Biochemist: The target is a bacterial cytidine deaminase, with this sequence: MEDELIQAAQEACKFSYSPYSNFSVGAAILTEDDQIFTGTNVENASLGLTMCAERVAVFNALSHGHRKFKLLAVYTPTDIPVYPCGACLQVISEFCDNLTIIIAWKRGKLRTTLNTLLTHPFRGEA

The starting nanobody, numbered sequentially along its chain, is: QVQLVESGGALVQPGGSLRLSCAASGFSVGLSVMRWYRQAPGKEREWVAAISGIDGTTTYEDSVKGRFTISRDDARNTVYLQMNSLKPEDTAVYYCAARVLRPDGPGIFRLSGMHWGQGTQVTVSS

Backbone model:
């Protein structure tokens, strides 16, 4: 399960649009009903408009009506682990209480959770 | 149709070597996580080794590290398990297994259940 999700993230990474950073990221999110939605980073010349792989994957799933998730994999073609940024963690925290997150890179993988990486997300009242 | 066919199992002496083959059809081994499992008499089936479809990253169960090597030949759509320094406790039926990513819409996938081969018997006897 985890390895297949990482492979989906790796495949998505190939389609990155990252001419400004040369930093490709792939993401894959597994829904409660075992569907996989992928995403990759899409940079913009105005860097604040850049969309990270994790958000693309989550928004892909959300726009198809899925709000319950089991696992997120994030892959980078790097020699060290690279973690989701705070913005991506905040977006994910809107829909998940404590999502398991797999961080994968060229030399390994590790398992962590949303709450480990973002202990006090901003919460609003609907 | 997804099919996996193992071959190469035999009776060998302790310290001997064998190479198992798993011929796949109905999907590409180069795009899948391929796995070897084994099941000794009266025991649960246990994972042995895996190879990632895209980057060829290999992982091994601790008891076989340094002795077993998983590899693949994408042109023949075949996965191998090279087993060296065989021990009596390696006696088991060896199975090739994979989950297949199936398209389920644009940019959407569904992960199949585990597909298994029929198994091939490896016996290590003094």
């Amino acid at each position: 399960m985890e390895d297949e999700l990482i492979q989906a993230a790796q495949e998505a990474c190939k389609f990155s649009y990252s001419p400004y950073s040369n930093f490709s990221v792939g993401a894959a999110i597994l829904t409660e009903d075992d569907q996989i939605f992928t995403g990759t980073n899409v940079e913009n010349a105005s860097l604040g408009l850049t969309m990270c792989a994790e958000r693309v994957a989550v928004f892909n799933a959300l726009s198809h009506g899925h709000r319950k998730f089991k696992l997120l994999a994030v892959y980078t073609p790097t020699d060290i682990p690279v973690y989701p940024c705070g913005a991506c963690l905040q977006v994910i925290s809107e829909f998940c209480d404590n999502l398991t997150i797999i961080i994968a890179w060229k030399r390994g993988k590790l398992r962590t959770t949303l709450n480990t990486l973002l202990t006090h997300p901003f919460r609003g009242e609907a | 149709q997804v099919q996996l066919v193992e071959s190469g199992g035999a009776l060998v002496q302790p310290g001997g070597s064998l190479r198992l083959s798993c011929a796949a059809s109905g999907f590409s081994v180069g795009l899948s996580v391929m796995r070897w499992y084994r099941q000794a008499p009266g025991k649960e089936r246990e994972w042995v080794a895996a190879i990632s479809g895209i980057d060829g990253t290999t992982t091994y169960e601790d008891s076989v590290k340094g002795r077993f090597t998983i590899s693949r030949d994408d042109a023949r759509n075949t996965v191998y398990l090279q087993m060296n320094s065989l021990k009596p406790e390696d006696t088991a039926v060896y199975y090739c297994a994979a989950r297949v990513l199936r398209p389920d819409g644009p940019g959407i996938f569904r992960l199949s259940g585990m597909h298994w081969g029929q198994g091939t018997q490896v016996t290590v006897s003094s």

Structural biologist: Every binding outcome here is a prediction, drawn from computed structures of the nanobody with its target rather than from measurements.

Biochemist: What does D to Y at position 55 of the binder do?

Structural biologist: Predicted binding is essentially unchanged, so the starting design remains our reference, the best so far. D55, in CDR2, only grazes the target's Q10. The tyrosine cannot be placed reliably, so I can't say whether its ring finds a partner.

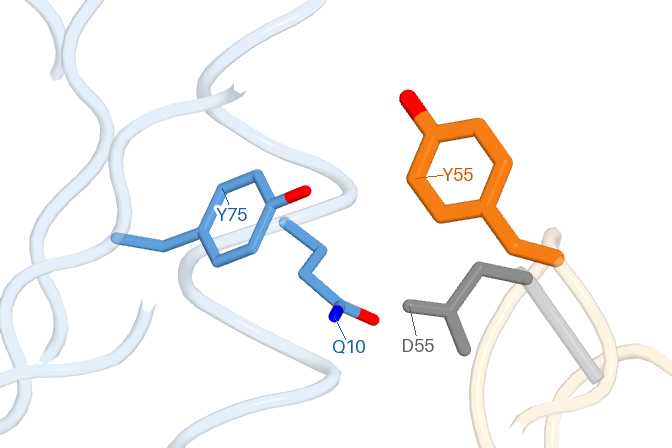
D to Y at position 55, with the old side chain in gray, the new one in orange and target residues Q10 and Y75 in blue. Here and below, any dashes link polar atoms that lie close in one sampled model; the text follows the consensus of the predictions, so the two can differ.

Biochemist: What about S to T at position 32, V to L at 33 and I to Q at 54 together?

Structural biologist: That mutant is expected to be a weaker binder. In CDR1, S32 brushes the target's Q7, while V33 rests against D3 and E4 and makes a backbone hydrogen bond to Q7. In CDR2, I54 lies across Q7, Q10 and E11 of the same target helix. The mutations may disturb that fit, but the new arrangement is uncertain.

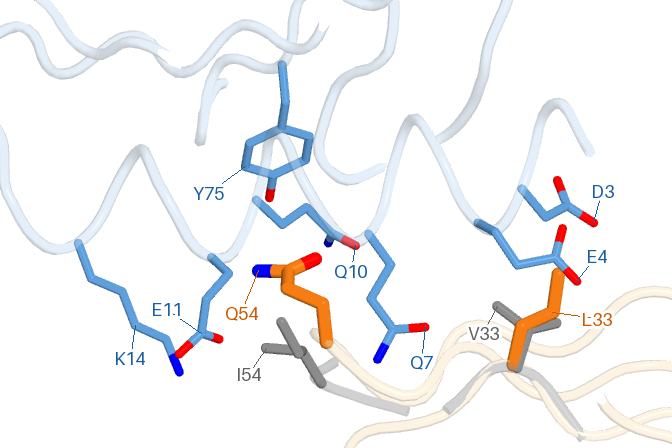
I to Q at position 54 and V to L at 33, overlaid on the reference pose near target residues D3, E4, Q7, Q10 and E11.

Biochemist: And I to W at position 54, with L to T at 101 and R to Y at 110?

Structural biologist: Predicted binding is reduced. Besides replacing I54 on the helix, this alters CDR3, where L101 lightly touches the target's E4 and I36, and R110 hydrogen-bonds to the backbone of D33 and leans on Q35. Tyrosine may not reproduce arginine's long reach, but with no dependable model of the mutant, the cause stays open.

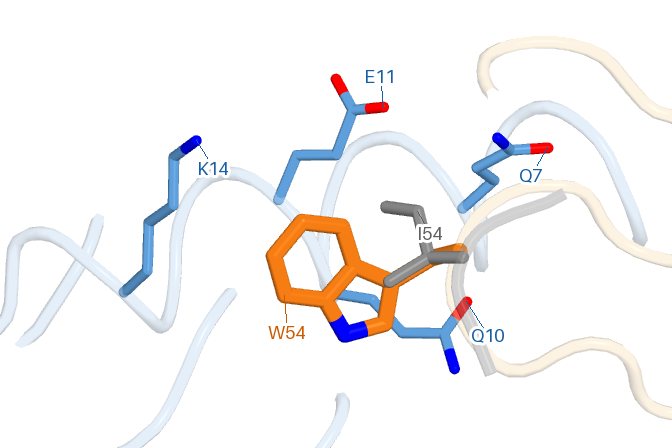
I to W at position 54, with target residues Q7, Q10, E11 and K14.

Biochemist: Suppose we combine G to Y at position 107, F to L at 109 and R to Y at 110.

Structural biologist: The prediction is a weaker binder. G107 skims the target's I36, F37, T38 and N60. F109 pairs its backbone with that of I36, on a target strand, and nestles against I36 and T38, with R110 alongside at Q35. Rewriting this stretch could upset the pairing, although where the new side chains settle is unclear.

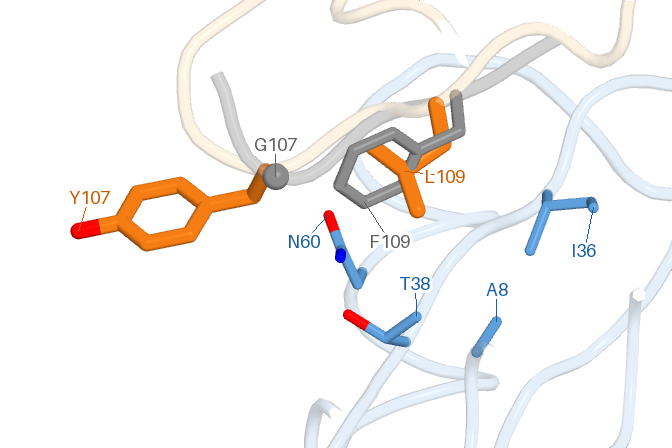
F to L at position 109 and G to Y at 107, with target residues A8, I36, T38 and N60.

Biochemist: How does G to L at position 107 fare alone?

Structural biologist: It reduces predicted binding. The leucine has no well-defined placement. Glycine takes little room and allows unusual backbone angles, and I would infer that one of those properties helps CDR3 approach the target's T38 and N60.

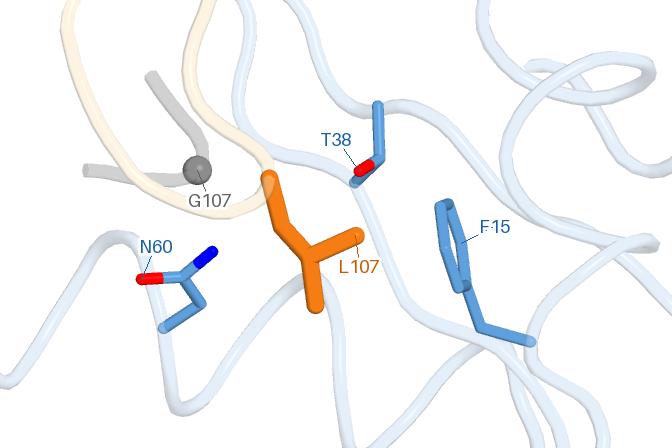
G to L at position 107, with target residues F15, T38 and N60.

Biochemist: And F to V at position 109?

Structural biologist: This is also expected to bind more weakly. Valine is still hydrophobic, but it probably covers less of the target's I36 and T38 than the phenyl ring does. That is an inference, since the mutant's geometry is unresolved.

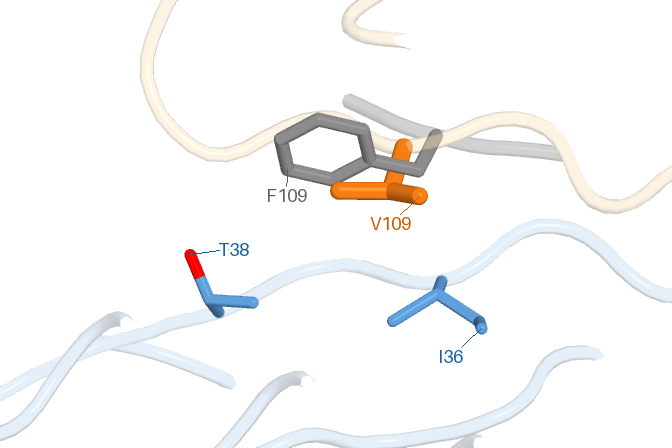
F to V at position 109, with target residues I36 and T38.

Biochemist: What happens with L to Y at position 31, G to R at 107 and I to N at 108?

Structural biologist: Predicted binding is reduced. In the reference, L31 makes a backbone hydrogen bond to the target's Q7, and I108 sits against F37 and H64. The new contacts can't be trusted. The result fits a preference for glycine at 107, but either of the other mutations could contribute.

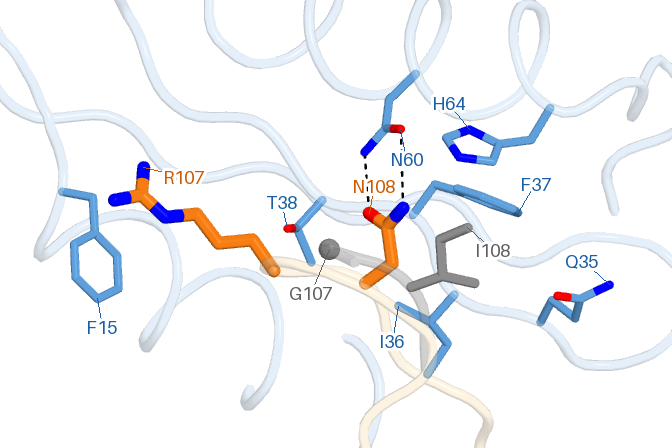
G to R at position 107 and I to N at 108, with target residues including F37, T38, N60 and H64.

Biochemist: What about D to S at position 55?

Structural biologist: A weaker binder is expected. The contacts don't explain it: D55 hardly reaches the target's Q10, and the serine's location is uncertain. Losing the charge isn't a sufficient explanation, because tyrosine removes it too without a clear cost.

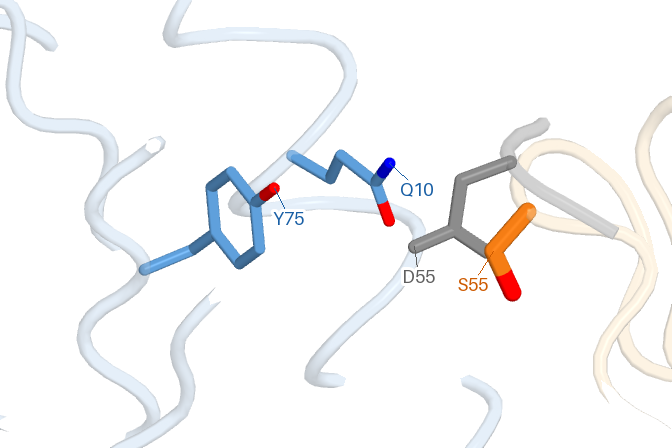
D to S at position 55, with target residues Q10 and Y75.

Biochemist: Take S to D at both positions 32 and 52, plus L to T at 111.

Structural biologist: That combination reduces predicted binding. S32 and S52 have only glancing contact with the target's Q7 and Q10, respectively, while L111 in CDR3 lies against M1 and E4. No reliable pose emerges for the mutant. Added carboxylates may be unwelcome near an acidic helix, and threonine offers less nonpolar surface than leucine, but I can't separate those effects.

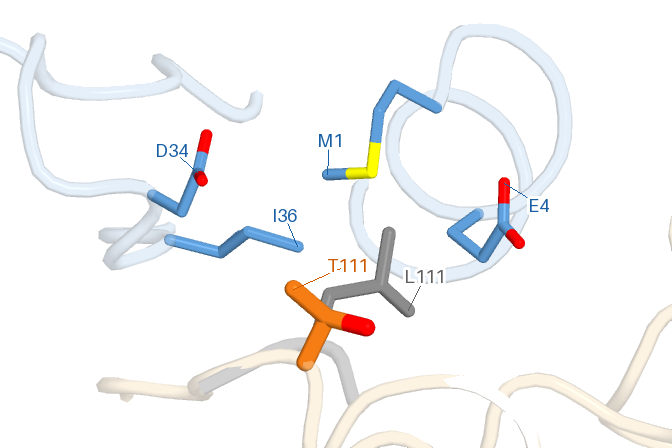
L to T at position 111, with target residues M1, E4, D34 and I36.

Biochemist: What does I to H at position 108 do?

Structural biologist: Predicted binding is greatly improved, and this mutant becomes the reference. Isoleucine contacts the target's F37 and H64. Histidine keeps F37, gives up H64, and both rests against Q35 and hydrogen-bonds to it, while the binder's D104 loses its own bond to Q35. A flat ring with polar nitrogens seems well suited to a spot offering both an aromatic neighbor and an amide.

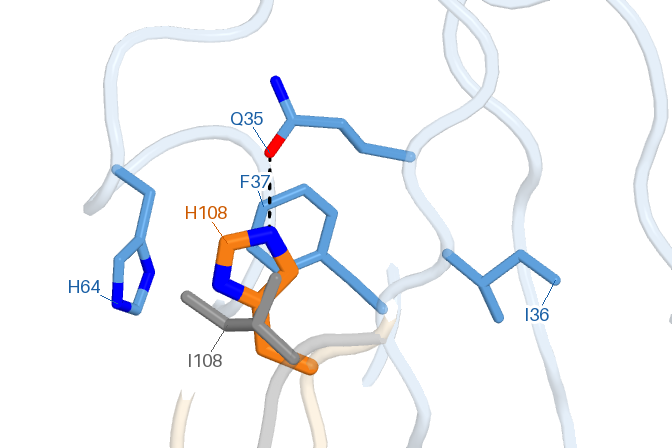
I to H at position 108, with target residues Q35, I36, F37 and H64.

Biochemist: On that background, what about S to N at position 32?

Structural biologist: Predicted binding stays about the same, and the mutation isn't kept. Asparagine, like serine, only brushes the target's Q7, so one small polar side chain replaces another with little to do at the interface.

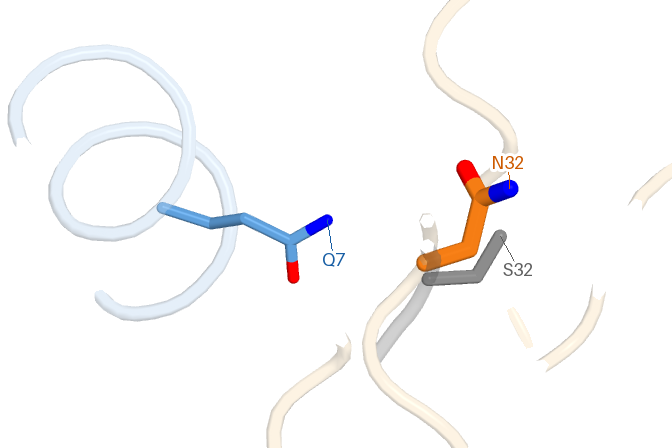
S to N at position 32, with target residue Q7.

Biochemist: And D to L at position 104?

Structural biologist: This is expected to be a stronger binder, and it becomes the reference. D104, in CDR3, now has no consistent partner, and leucine only just reaches the target's Q35. Elsewhere, the binder's L101 gains packing against E4 and I36, while H108 and R110 lose theirs against Q35. The benefit may be indirect, through a resettled loop or the removal of a negative charge near an acidic surface.

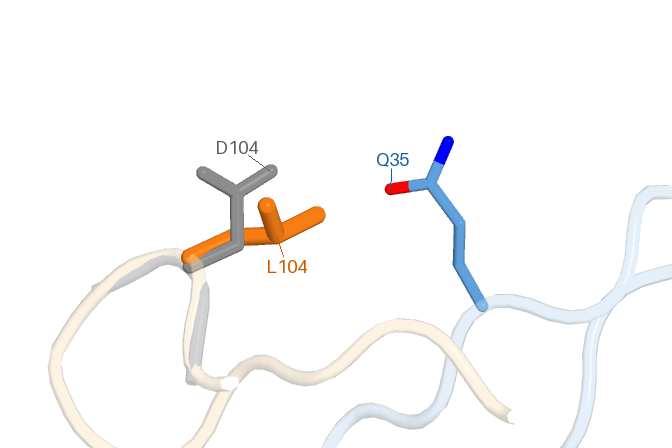
D to L at position 104, with target residue Q35.

Biochemist: How does G to Y at position 107 do by itself?

Structural biologist: Predicted binding is sharply reduced. In this reference, the backbone of G107 hydrogen-bonds to the target's T38 backbone and to N60. Tyrosine keeps both bonds and adds contact with the target's F15, but the binder's L101 loses its packing against E4 and I36. Accommodating the ring may cost the rest of the loop more than the new contact returns.

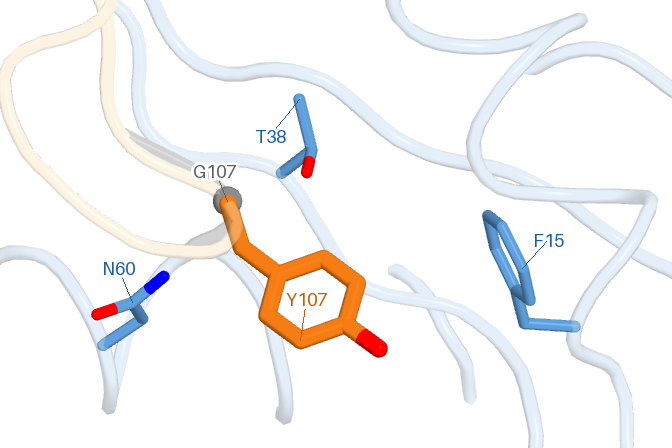
G to Y at position 107, with target residues F15, T38 and N60.

Biochemist: What about L to F at position 31, S to N at 32 and I to P at 54?

Structural biologist: Together they improve predicted binding, and all three enter the reference. F31 lies against the target's E11, replacing the backbone hydrogen bond from L31 to Q7. P54 contacts Q10 and K14, whereas I54 was touching Q7 and E11. N32 still just grazes Q7, and the binder's L101 loses its packing on E4 and I36. The two rings may fit the helix surface better, since N32 alone made little difference earlier, but neither is tested separately.

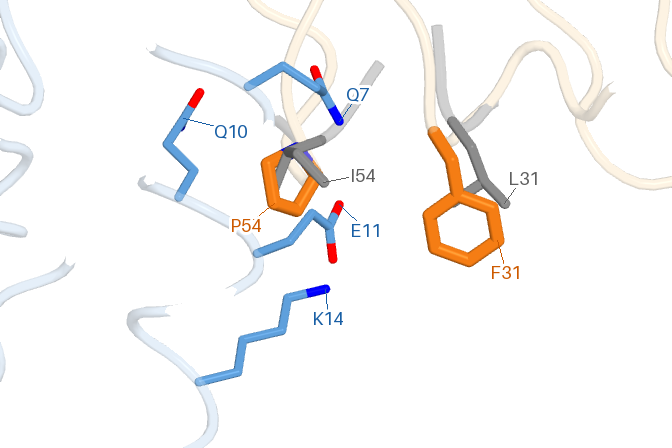
I to P at position 54 and L to F at 31, with target residues Q7, Q10, E11 and K14.

Biochemist: And G to Y at position 107 in this new reference?

Structural biologist: Again a weaker binder is predicted. The backbone bonds to the target's T38 and N60 persist, this time without packing on F15, so the contacts don't account for the drop. The binder's L101 has no packing left to lose, so that can't be the general explanation. A need for glycine's small size or flexibility would fit all the mutants at 107.

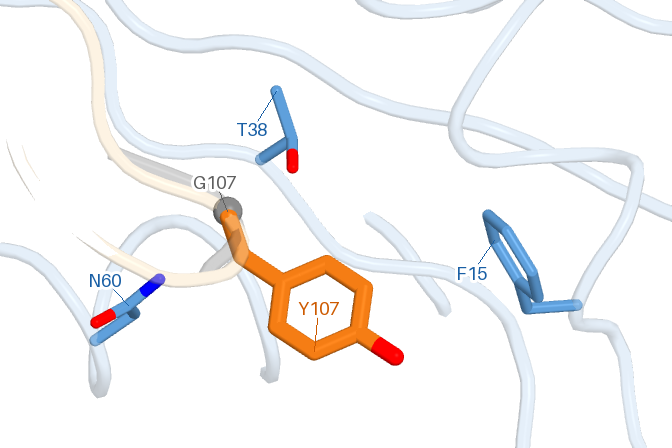
G to Y at position 107, with target residues F15, T38 and N60.

Biochemist: What comes of V to I at position 33, S to G at 52 and R to N at 99?

Structural biologist: Predicted binding is reduced. I33 keeps valine's contacts with the target's D3 and E4, G52 loses a faint touch on Q7, and N99 in CDR3 keeps E4 but no longer reaches M1. Other binder residues shift too: F31 trades E11 for a backbone bond to Q7, G53 loses its backbone bond to Q7, P54 trades K14 for E11, and D55 gains a hydrogen bond to Q10. Losing arginine's length and charge beside E4 is a plausible cause, though it isn't isolated.

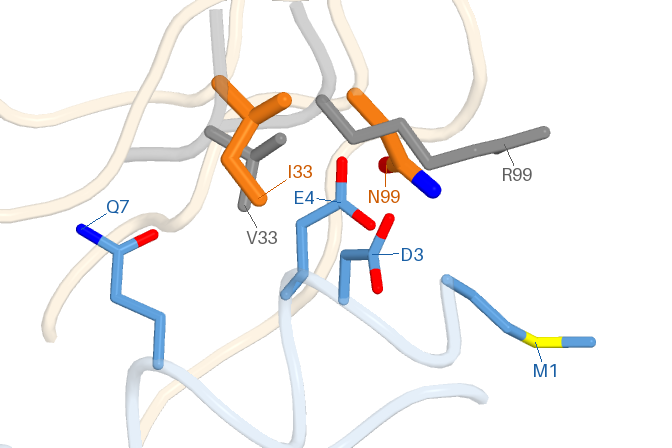
V to I at position 33 and R to N at 99, with target residues M1, D3, E4 and Q7.

Biochemist: And P to R at position 54?

Structural biologist: That mutant is expected to bind more weakly. Proline's packing against the target's Q10 and K14 disappears, and arginine brings a positive charge close to that of K14. The binder's F31 gains a backbone bond to Q7, but repulsion and lost packing probably outweigh it.

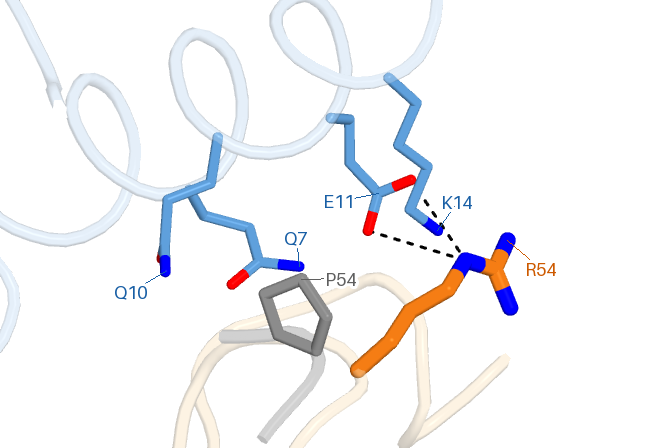
P to R at position 54, with target residues Q7, Q10, E11 and K14.

Biochemist: Which design comes out best overall?

Structural biologist: The one carrying L to F at position 31, S to N at 32, I to P at 54, D to L at 104 and I to H at 108. Its predicted binding is greatly improved over the start, and its interface is modeled with confidence. Its sequence is: QVQLVESGGALVQPGGSLRLSCAASGFSVGFNVMRWYRQAPGKEREWVAAISGPDGTTTYEDSVKGRFTISRDDARNTVYLQMNSLKPEDTAVYYCAARVLRPLGPGHFRLSGMHWGQGTQVTVSS

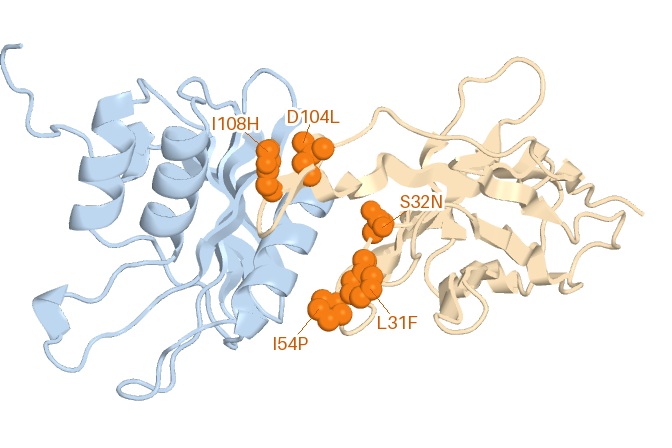
The whole final complex, with the target in pale blue, the binder in pale orange and side chains that differ from the start as orange spheres.

Biochemist: So what does this target want from a binder?

Structural biologist: The predictions favor a CDR3 that pairs backbone to backbone with the target's strand: G107 with T38, F109 with I36 and L111 with D34. Along that stretch, they favor glycine at 107, histidine at 108 to engage both Q35 and F37, and a broad hydrophobic ring at 109 over I36 and T38. R110 rests on Q35, L111 covers M1, E4 and I36, and leucine does better than an unpartnered aspartate at 104.

On the target's helix, the best model has the binder's R35 in a salt bridge with E4, R99 against M1 and E4, V33 against D3 and E4, and the G53 backbone bonded to Q7. Nonpolar rings, favored as part of a combination, cover the rest, with F31 on E11 and P54 on Q10 and K14.

The predictions argue against bulky residues at 107, valine at 109, serine at 55 and a positive charge at 54, where the target's K14 lies close by despite the helix's overall acidity.